Refining a minibinder against an LprI-like protein

The target was a lysozyme inhibitor LprI-like N-terminal domain-containing protein from Pseudomonadota, represented by this sequence, which may be a single domain: MQGVPAQSEDTADPIDKALRACLAADRGQSTAGMVECLGIAYEAWDRELNRTYDQLMRSLDQASRDKLRAAQRQWLVFRDADMAFQRQEFVAGNGKYGTLAGVTLASDNVETIRRRVMTLRAYLGPD

The starting design was a minibinder of 92 residues: MRRRRSAFLDSIRAEIFLQLVFNVLKERGKTGRYRGVKFTFKSPDDLLEYLESNPHLYRKLERYARLDPKQWPPAVVELAAEIAEEIARENQ

Modelled complex:
């Protein structure tokens, strides 16, 4: 298991804190509202991904930058393709679980982009 | 603040799962899917406290929260149904 202790899930990260606040508010008290909260978190992690990528690029020599750029392009292509497959499987489920399934897809998408941010941060070392 | 939360439920993923179960209980209780059961929990924390007092349901919460999210919809529905059944038995 790629076990990360529960407390090490970056409970102090501002984006995770904002998601928790959104879920705790009235909006999070419906599955549709949970999807909105997770969408907001996804957009926040996307901005953080771009920021982290730019920061890492500035810290690398040219050969390393070329390799990172290529890797990041492929990661984005894979992410988009995987999300398309996930949406297709959601449609194939014919709405049996409604917005409940939407929450699970949104949660998985947030975890995927958050994990990529953490991977890129690791190359930067300590902040 | 709760004194005895499981360490695994400190993760945001586990909190999302708990919130899902709470919302499903609340939403589906209105449609009669859970016959004879009235939703009584004021918050996910109230639900967690109830589950902590019922070891069988708590073990399922822990197990299901760790599933791949694609498996969550049937797991949430099953757990919500079991919670509703237990409440119905307690109210007899």
């Amino acid at each position: 298991m790629q076990g990360v202790p529960a407390q090490s899930e970056d409970t102090a990260d501002p984006i995770d804190k904002a998601l928790r606040a959104c879920l705790a508010a009235d909006r999070g008290q419906s599955t549709a509202g949970m999807v909105e909260c997770l969408g907001i978190a996804y957009e926040a992690w996307d901005r953080e991904l771009n920021r982290t990528y730019d920061q890492l690029m500035r810290s690398l020599d040219q050969a390393s930058r070329d390799k990172l750029r290529a890797a990041q392009r492929q990661w984005l292509v894979f992410r988009d393709a995987d999300m398309a497959f996930q949406r297709q499987e959601f449609v194939a489920g014919n709405g049996k679980y409604g917005t409940l399934a939407g929450v699970t897809l949104a949660s998985d998408n947030v975890e995927t982009i958050r994990r990529r941010v953490m991977t890129l941060r690791a190359y930067l070392g300590p902040d | 603040m709760r004194r005895r939360r499981s360490a695994f439920l400190d993760s945001i993923r586990a909190e999302i799962f708990l919130q899902l179960v709470f919302n499903v209980l609340k939403e589906r209780g209105k449609t009669g899917r859970y016959r004879g059961v009235k939703f009584t929990f004021k918050s996910p924390d109230d639900l967690l406290e109830y589950l902590e007092s019922n070891p069988h349901l708590y073990r399922k919460l822990e197990r299901y929260a760790r599933l791949d999210p694609k498996q969550w919809p049937p797991a949430v529905v099953e757990l919500a149904a079991e919670i509703a059944e237990e409440i119905a038995r307690e109210n007899q």

The target site was mostly helical. Its hydrophobic residues included Leu19, Leu23, Met34, Tyr97, Leu100 and Val103, accompanied by a polar stretch from Gly28 to Thr31 and charged residues such as Asp16, Arg20, Asp108 and Glu111. The binder approached mainly through its second and fifth helices. All structures and binding outcomes described here were computed, not measured. Each round mutated the running best, initially the starting design, and mutations were carried forward only when predicted binding improved.

Round 1 tested D10G in the binder's first helix, where Asp10 made a backbone hydrogen bond to target Arg20. The bottom line was that predicted binding was unaffected. The glycine only grazed target Ala6, Gln7, Asp10 and Thr11, while binder Lys26 gained a hydrogen bond to target Gln29. The aspartate side chain appeared dispensable.

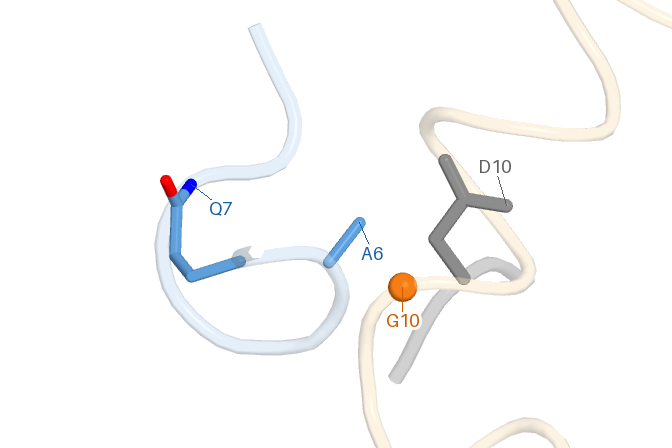
D10G near target Ala6 and Gln7, with the old side chain in gray, the new residue in orange and target residues in blue. The close-ups each come from a single predicted structure, whose polar contacts are dashed; the text follows the consensus of the predictions, so the two can differ.

Round 2 made K26G in the second helix, removing a lysine that hydrogen-bonded to the backbone of target Gln29. Modeled target engagement was comparable to that of the running best. The glycine had no lasting contact, suggesting that the lost bond was worth little, as is common where water can substitute.

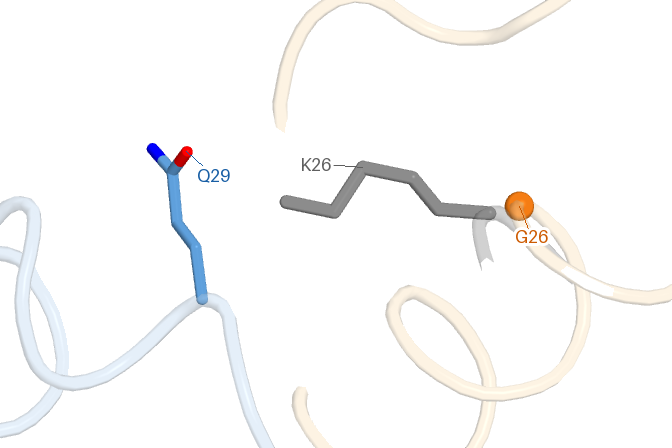
K26G beside target Gln29.

Round 3 combined N23F+V77I. Binder Asn23, in the second helix, hydrogen-bonded to the backbone of target Gly28 and lay against Gln29 and Ser30, while binder Val77, in the fifth, touched target Tyr97. The variant seemed, by prediction, to bind about as strongly as the running best. The phenylalanine covered target Gln29, Ser30, Thr31 and Met34, and the isoleucine reached both Tyr97 and Leu100. Added packing may have offset lost hydrogen bonding.

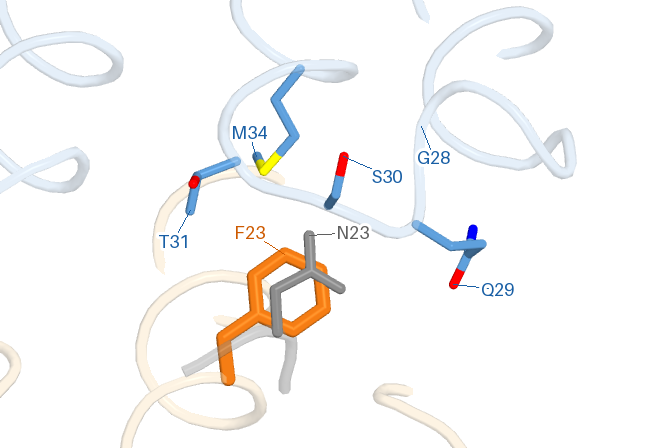
N23F with target Gly28, Gln29, Ser30, Thr31 and Met34.

Round 4 paired D10W+I16A. Binder Asp10 made its backbone bond to target Arg20, and binder Ile16, in the second helix, lightly brushed target Leu23, Met34, Leu38, Val103 and Ser107. The computed call was that binding was sharply down. The binder could not be placed reliably, so its new contacts were unknown. The bulk of tryptophan, the loss of hydrophobic volume with alanine, or both could have been responsible.

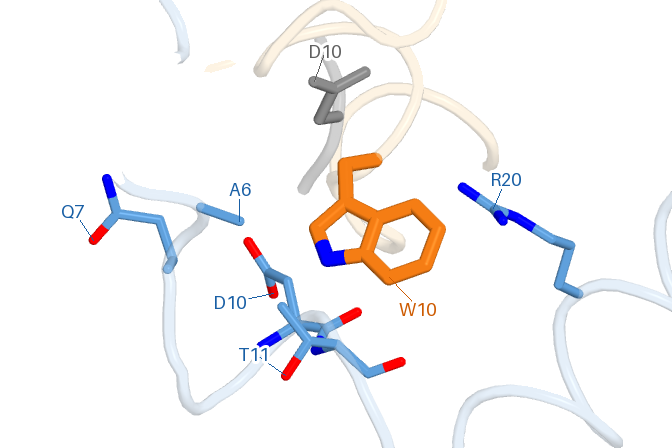
D10W near target Asp10, Thr11 and Arg20.

Round 5 tried S11F in the loop between the binder's first two helices, where serine made glancing contact with target Arg20. With this mutation in place, predicted affinity held. The phenylalanine found no steady partner, so its larger surface apparently went unused.

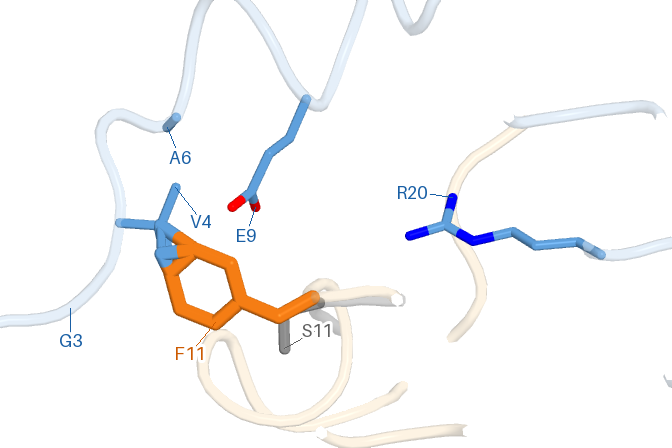
S11F with target Val4, Ala6, Glu9 and Arg20.

Round 6 introduced F8Y+E27L. Binder Phe8, in the first helix, had no persistent target contact, whereas binder Glu27, in the second, hydrogen-bonded to the backbone of target Thr31. The upshot was poorer predicted binding. No dependable arrangement of the complex emerged. A leucine side chain cannot accept a hydrogen bond, but the tyrosine could also have contributed to the loss.

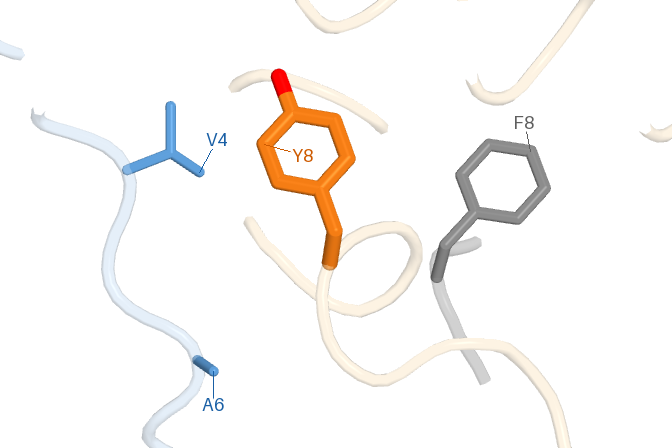
F8Y near target Val4 and Ala6.

Round 7 made S11T, again replacing the loop serine that skimmed target Arg20. Predicted engagement remained comparable to that of the running best. Threonine only brushed target Asp10 and Arg20. Together with the phenylalanine result, this suggested a tolerant position at the rim of the interface.

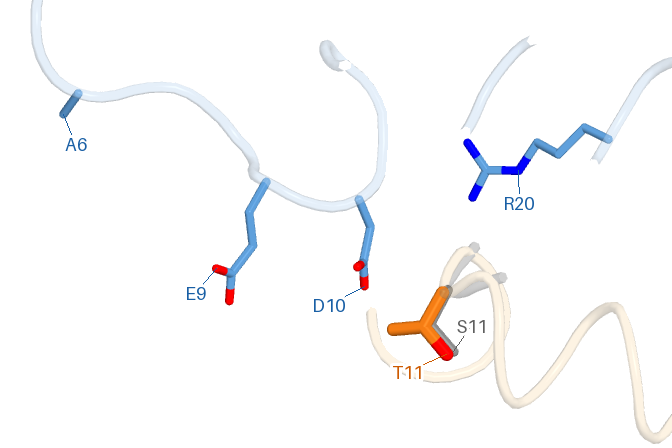
S11T with target Ala6, Glu9, Asp10 and Arg20.

Round 8 tested F8R, changing the first-helix phenylalanine that had no regular target partner. In the model, the variant appeared to bind less strongly than the running best. Arginine found no partner either. Elsewhere, binder Asn23 and Val76 lost packing against target Ser30 and Leu100, respectively, while binder Lys26 and Pro69 gained contacts. These mixed changes did not clearly explain the decline.

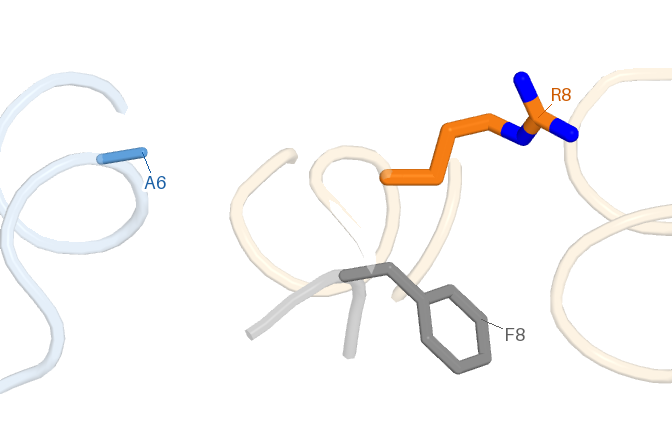
F8R near target Ala6.

Round 9 introduced E15F in the second helix, replacing a glutamate that formed a salt bridge with target Arg20. The call was that predicted binding was up, and this variant became the running best. Binder Phe15 rested against target Arg20 and Leu23. An exposed salt bridge often yields little because both charges are already well hydrated, and the ring probably gained more by covering the leucine and the long arginine side chain.

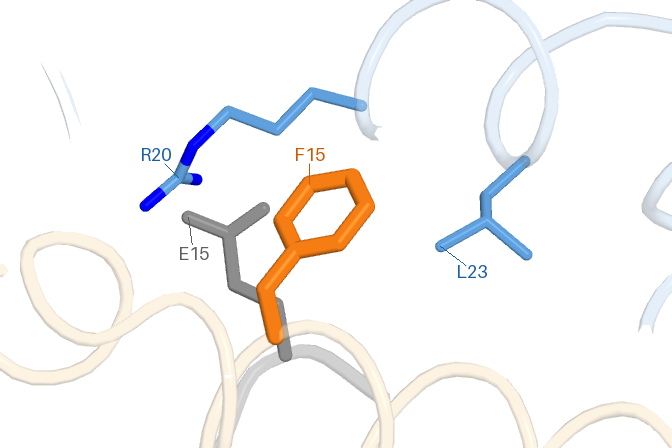
E15F beside target Arg20 and Leu23.

Round 10 added P73K to the E15F design. Binder Pro73, in the fifth helix, sat against target Tyr97, Leu100 and Thr104. When lysine took its place, predicted affinity fell steeply. Of those partners it kept only Leu100, and the binder shifted, losing the backbone bond to target Arg20 and the salt bridge from its own Arg13 to target Glu111. A long, charged side chain probably fitted poorly on this largely nonpolar patch, disturbing distant contacts as well.

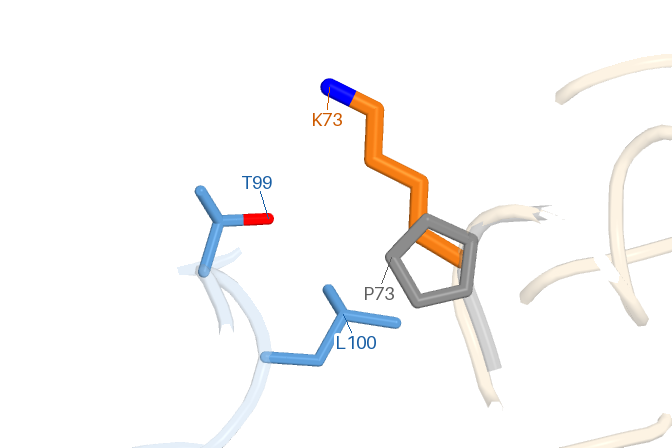
P73K near target Thr99 and Leu100, with the old binder laid onto the new pose.

Round 11 made I12P early in the second helix, where isoleucine packed against target Leu19 and Arg20. The net result was poorer predicted binding. Proline instead met target Asp16 and Arg114, and binder Asp10 lost its backbone bond to target Arg20. Binder Phe15 and Ile16 picked up contact with target Leu19, apparently without compensating. Proline lacks an amide hydrogen and constrains the backbone, which may have unsettled this segment.

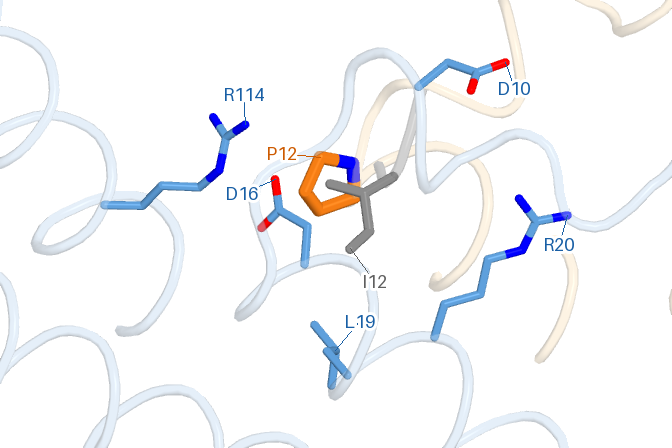
I12P with target Asp16, Leu19, Arg20 and Arg114.

Round 12 combined D10G+P73A, changing the aspartate whose backbone bonded to target Arg20 and the proline that touched target Tyr97, Leu100 and Thr104. Modeled engagement improved, and both mutations joined E15F in the running best. Glycine kept the backbone bond, and alanine kept contact with target Tyr97 and Leu100. Binder Lys70 now reached target Asp108, and binder Trp72 reached target Ser107. The small alanine may have let the fifth helix settle where lysine could not. D10G alone had been neutral, but that was before E15F, so the credit could not be firmly assigned.

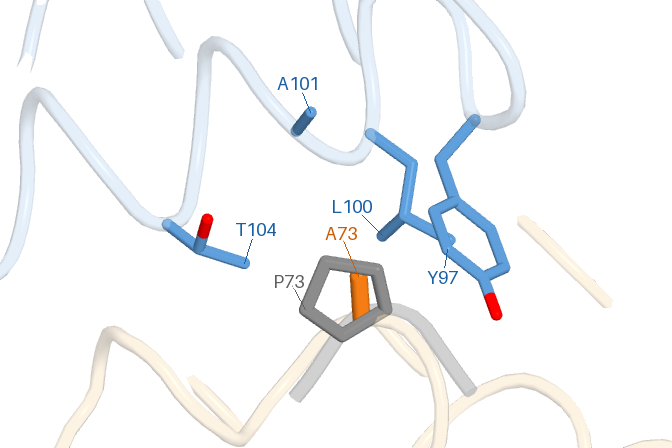
P73A with target Tyr97, Leu100, Ala101 and Thr104.

Round 13 tested K70R in the fifth helix, where lysine touched target Gln86 and formed a salt bridge with target Asp108. The variant seemed to bind about as strongly as the running best in the prediction. Arginine retained only the Gln86 contact, implying that the salt bridge was not essential.

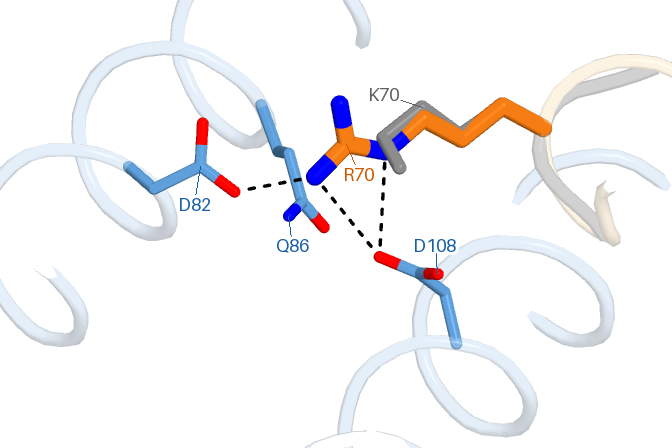
K70R with target Asp82, Gln86 and Asp108.

Round 14 introduced I16D+P74D. Binder Ile16 lay loosely against target Leu19, Leu23, Met34, Leu38 and Ser107, and binder Pro74 rested on target Tyr97. Here the computed call was that binding was far down. The model settled on no trustworthy placement. Both mutations put carboxylates near nonpolar surfaces, where shedding water is costly, so either could have caused the loss.

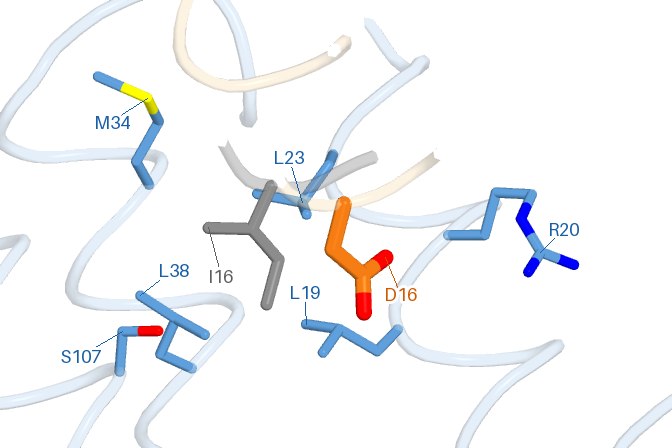
I16D among target Leu19, Leu23, Met34 and Leu38.

Round 15 made N91Q at the far end of the fifth helix, where asparagine had no sustained target contact. With glutamine installed, expected affinity held. It too stayed out of the interface, consistent with a conservative change away from the site.

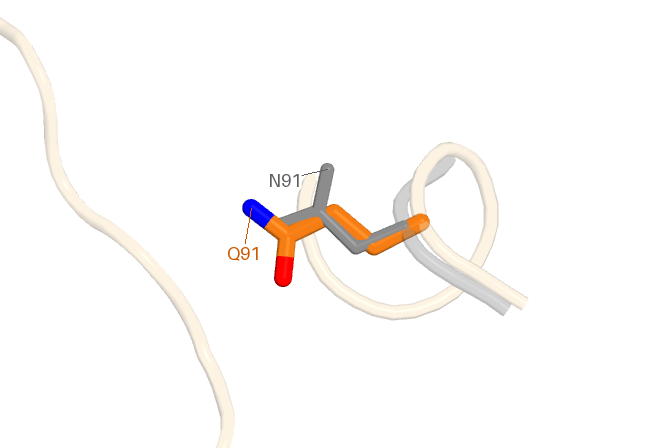
N91Q, with no target residue close enough to be drawn.

Round 16 tried A14N at a second-helix alanine that made no steady contact with the target. The bottom line was improved predicted binding, and A14N was carried forward with D10G, E15F and P73A. The asparagine also lacked a stable target partner, so the contacts did not explain the gain.

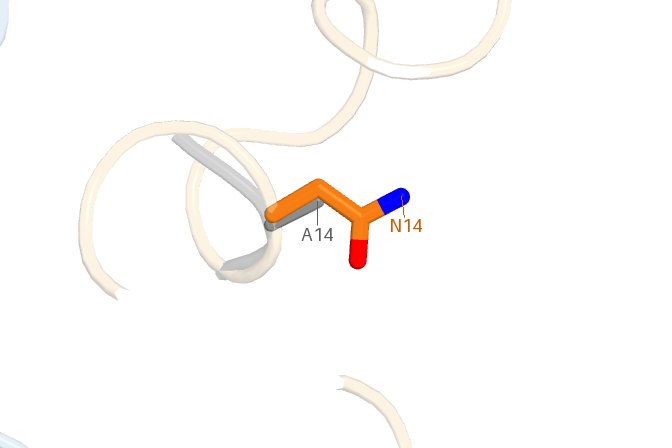
A14N, with no target residue near enough to appear.

Round 17 tested Q19K in the second helix, where glutamine hydrogen-bonded to target Gln29 and lay against target Met34. Predicted engagement was reduced relative to the running best. Lysine kept both partners, touched target Leu23 and bonded to the backbones of target Leu23 and Gly28. However, binder Asn23 traded its bond to target Gly28 for one to the Gln29 backbone and lost its packing on Gln29 and Ser30. The lysine may have gained its contacts at its neighbor's expense.

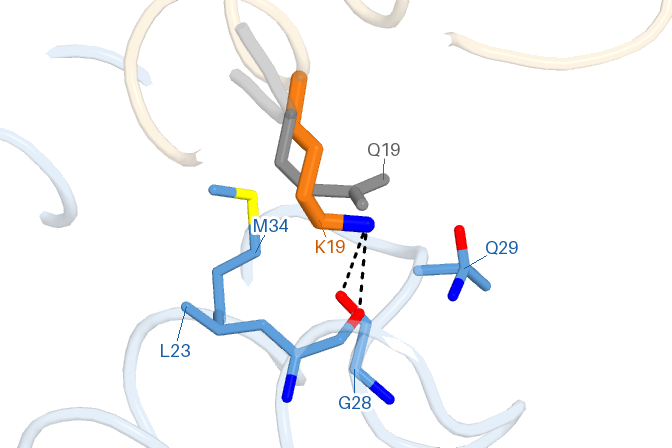
Q19K with target Leu23, Gly28, Gln29 and Met34.

Round 18 paired I12E+K26Y. Binder Ile12 made a backbone hydrogen bond to target Asp10 and nestled against target Asp10, Asp16, Leu19 and Arg20, while binder Lys26 bonded to the backbone of target Gln29. With both mutations in the binder, predicted affinity fell greatly. Glutamate formed a salt bridge with target Arg20 but lost Leu19 and sat near the like charge of Asp16. Tyrosine made no steady contact, and binder Gly10 and Gln19 lost their hydrogen bonds to the target. The earlier tolerance of K26G made glutamate the likelier cause, although neither mutation was tested alone.

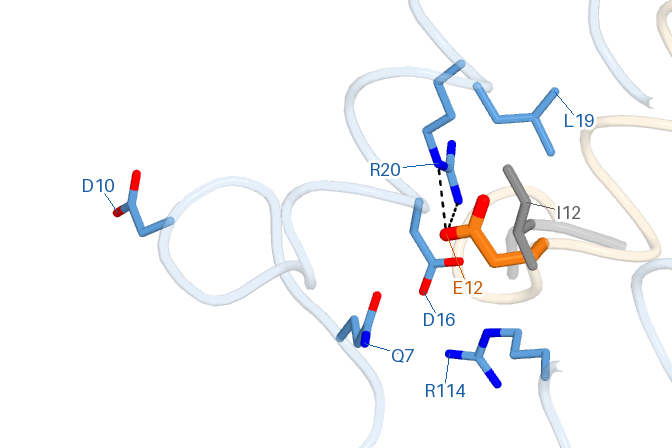
I12E with target Asp10, Asp16, Leu19 and Arg20.

The best design overall came from round 16, carried D10G+A14N+E15F+P73A, and was predicted to bind far better than the start, with a confidently modeled interface. Its sequence was: MRRRRSAFLGSIRNFIFLQLVFNVLKERGKTGRYRGVKFTFKSPDDLLEYLESNPHLYRKLERYARLDPKQWAPAVVELAAEIAEEIARENQ

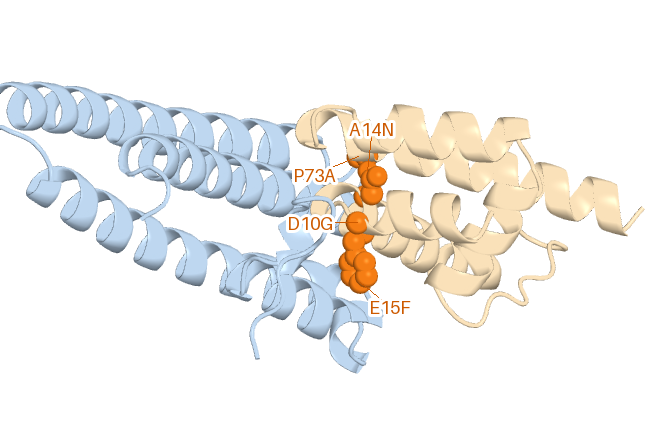
The final complex, with the target in pale blue, the binder in pale orange and side chains that differ from the start as orange spheres.

The predictions favored a binder that covered the target's nonpolar patches with two helices. On the binder's second helix, this meant a hydrophobic Ile12 against target Leu19 and Arg20, an aromatic Phe15 over target Arg20 and Leu23, and probably a nonpolar residue at position 16, though that position was never changed alone. Glutamine was preferred to lysine at binder position 19. Binder Leu20 on target Met34, Leu100 and Val103, and binder Arg13 paired with target Glu111, also belonged to the modeled interface but were not tested. On the fifth helix, the predictions favored a compact, uncharged residue at position 73, with binder Trp72, Pro74, Val76 and Val77 completing the packing around target Tyr97, Leu100 and Thr104.

Glycine sufficed at binder position 10, where the backbone made the bond, and binder Phe8 and Asn14 were favored for reasons the contacts did not reveal. Binder positions 11, 26, 70 and 91 tolerated the single mutations tried. The predictions argued against proline at position 12, arginine at 8 and lysine at 19 or 73 and, less certainly because the mutations came in pairs, against acidic side chains at 12, 16 and 74, where the binder faced hydrophobic parts of the target.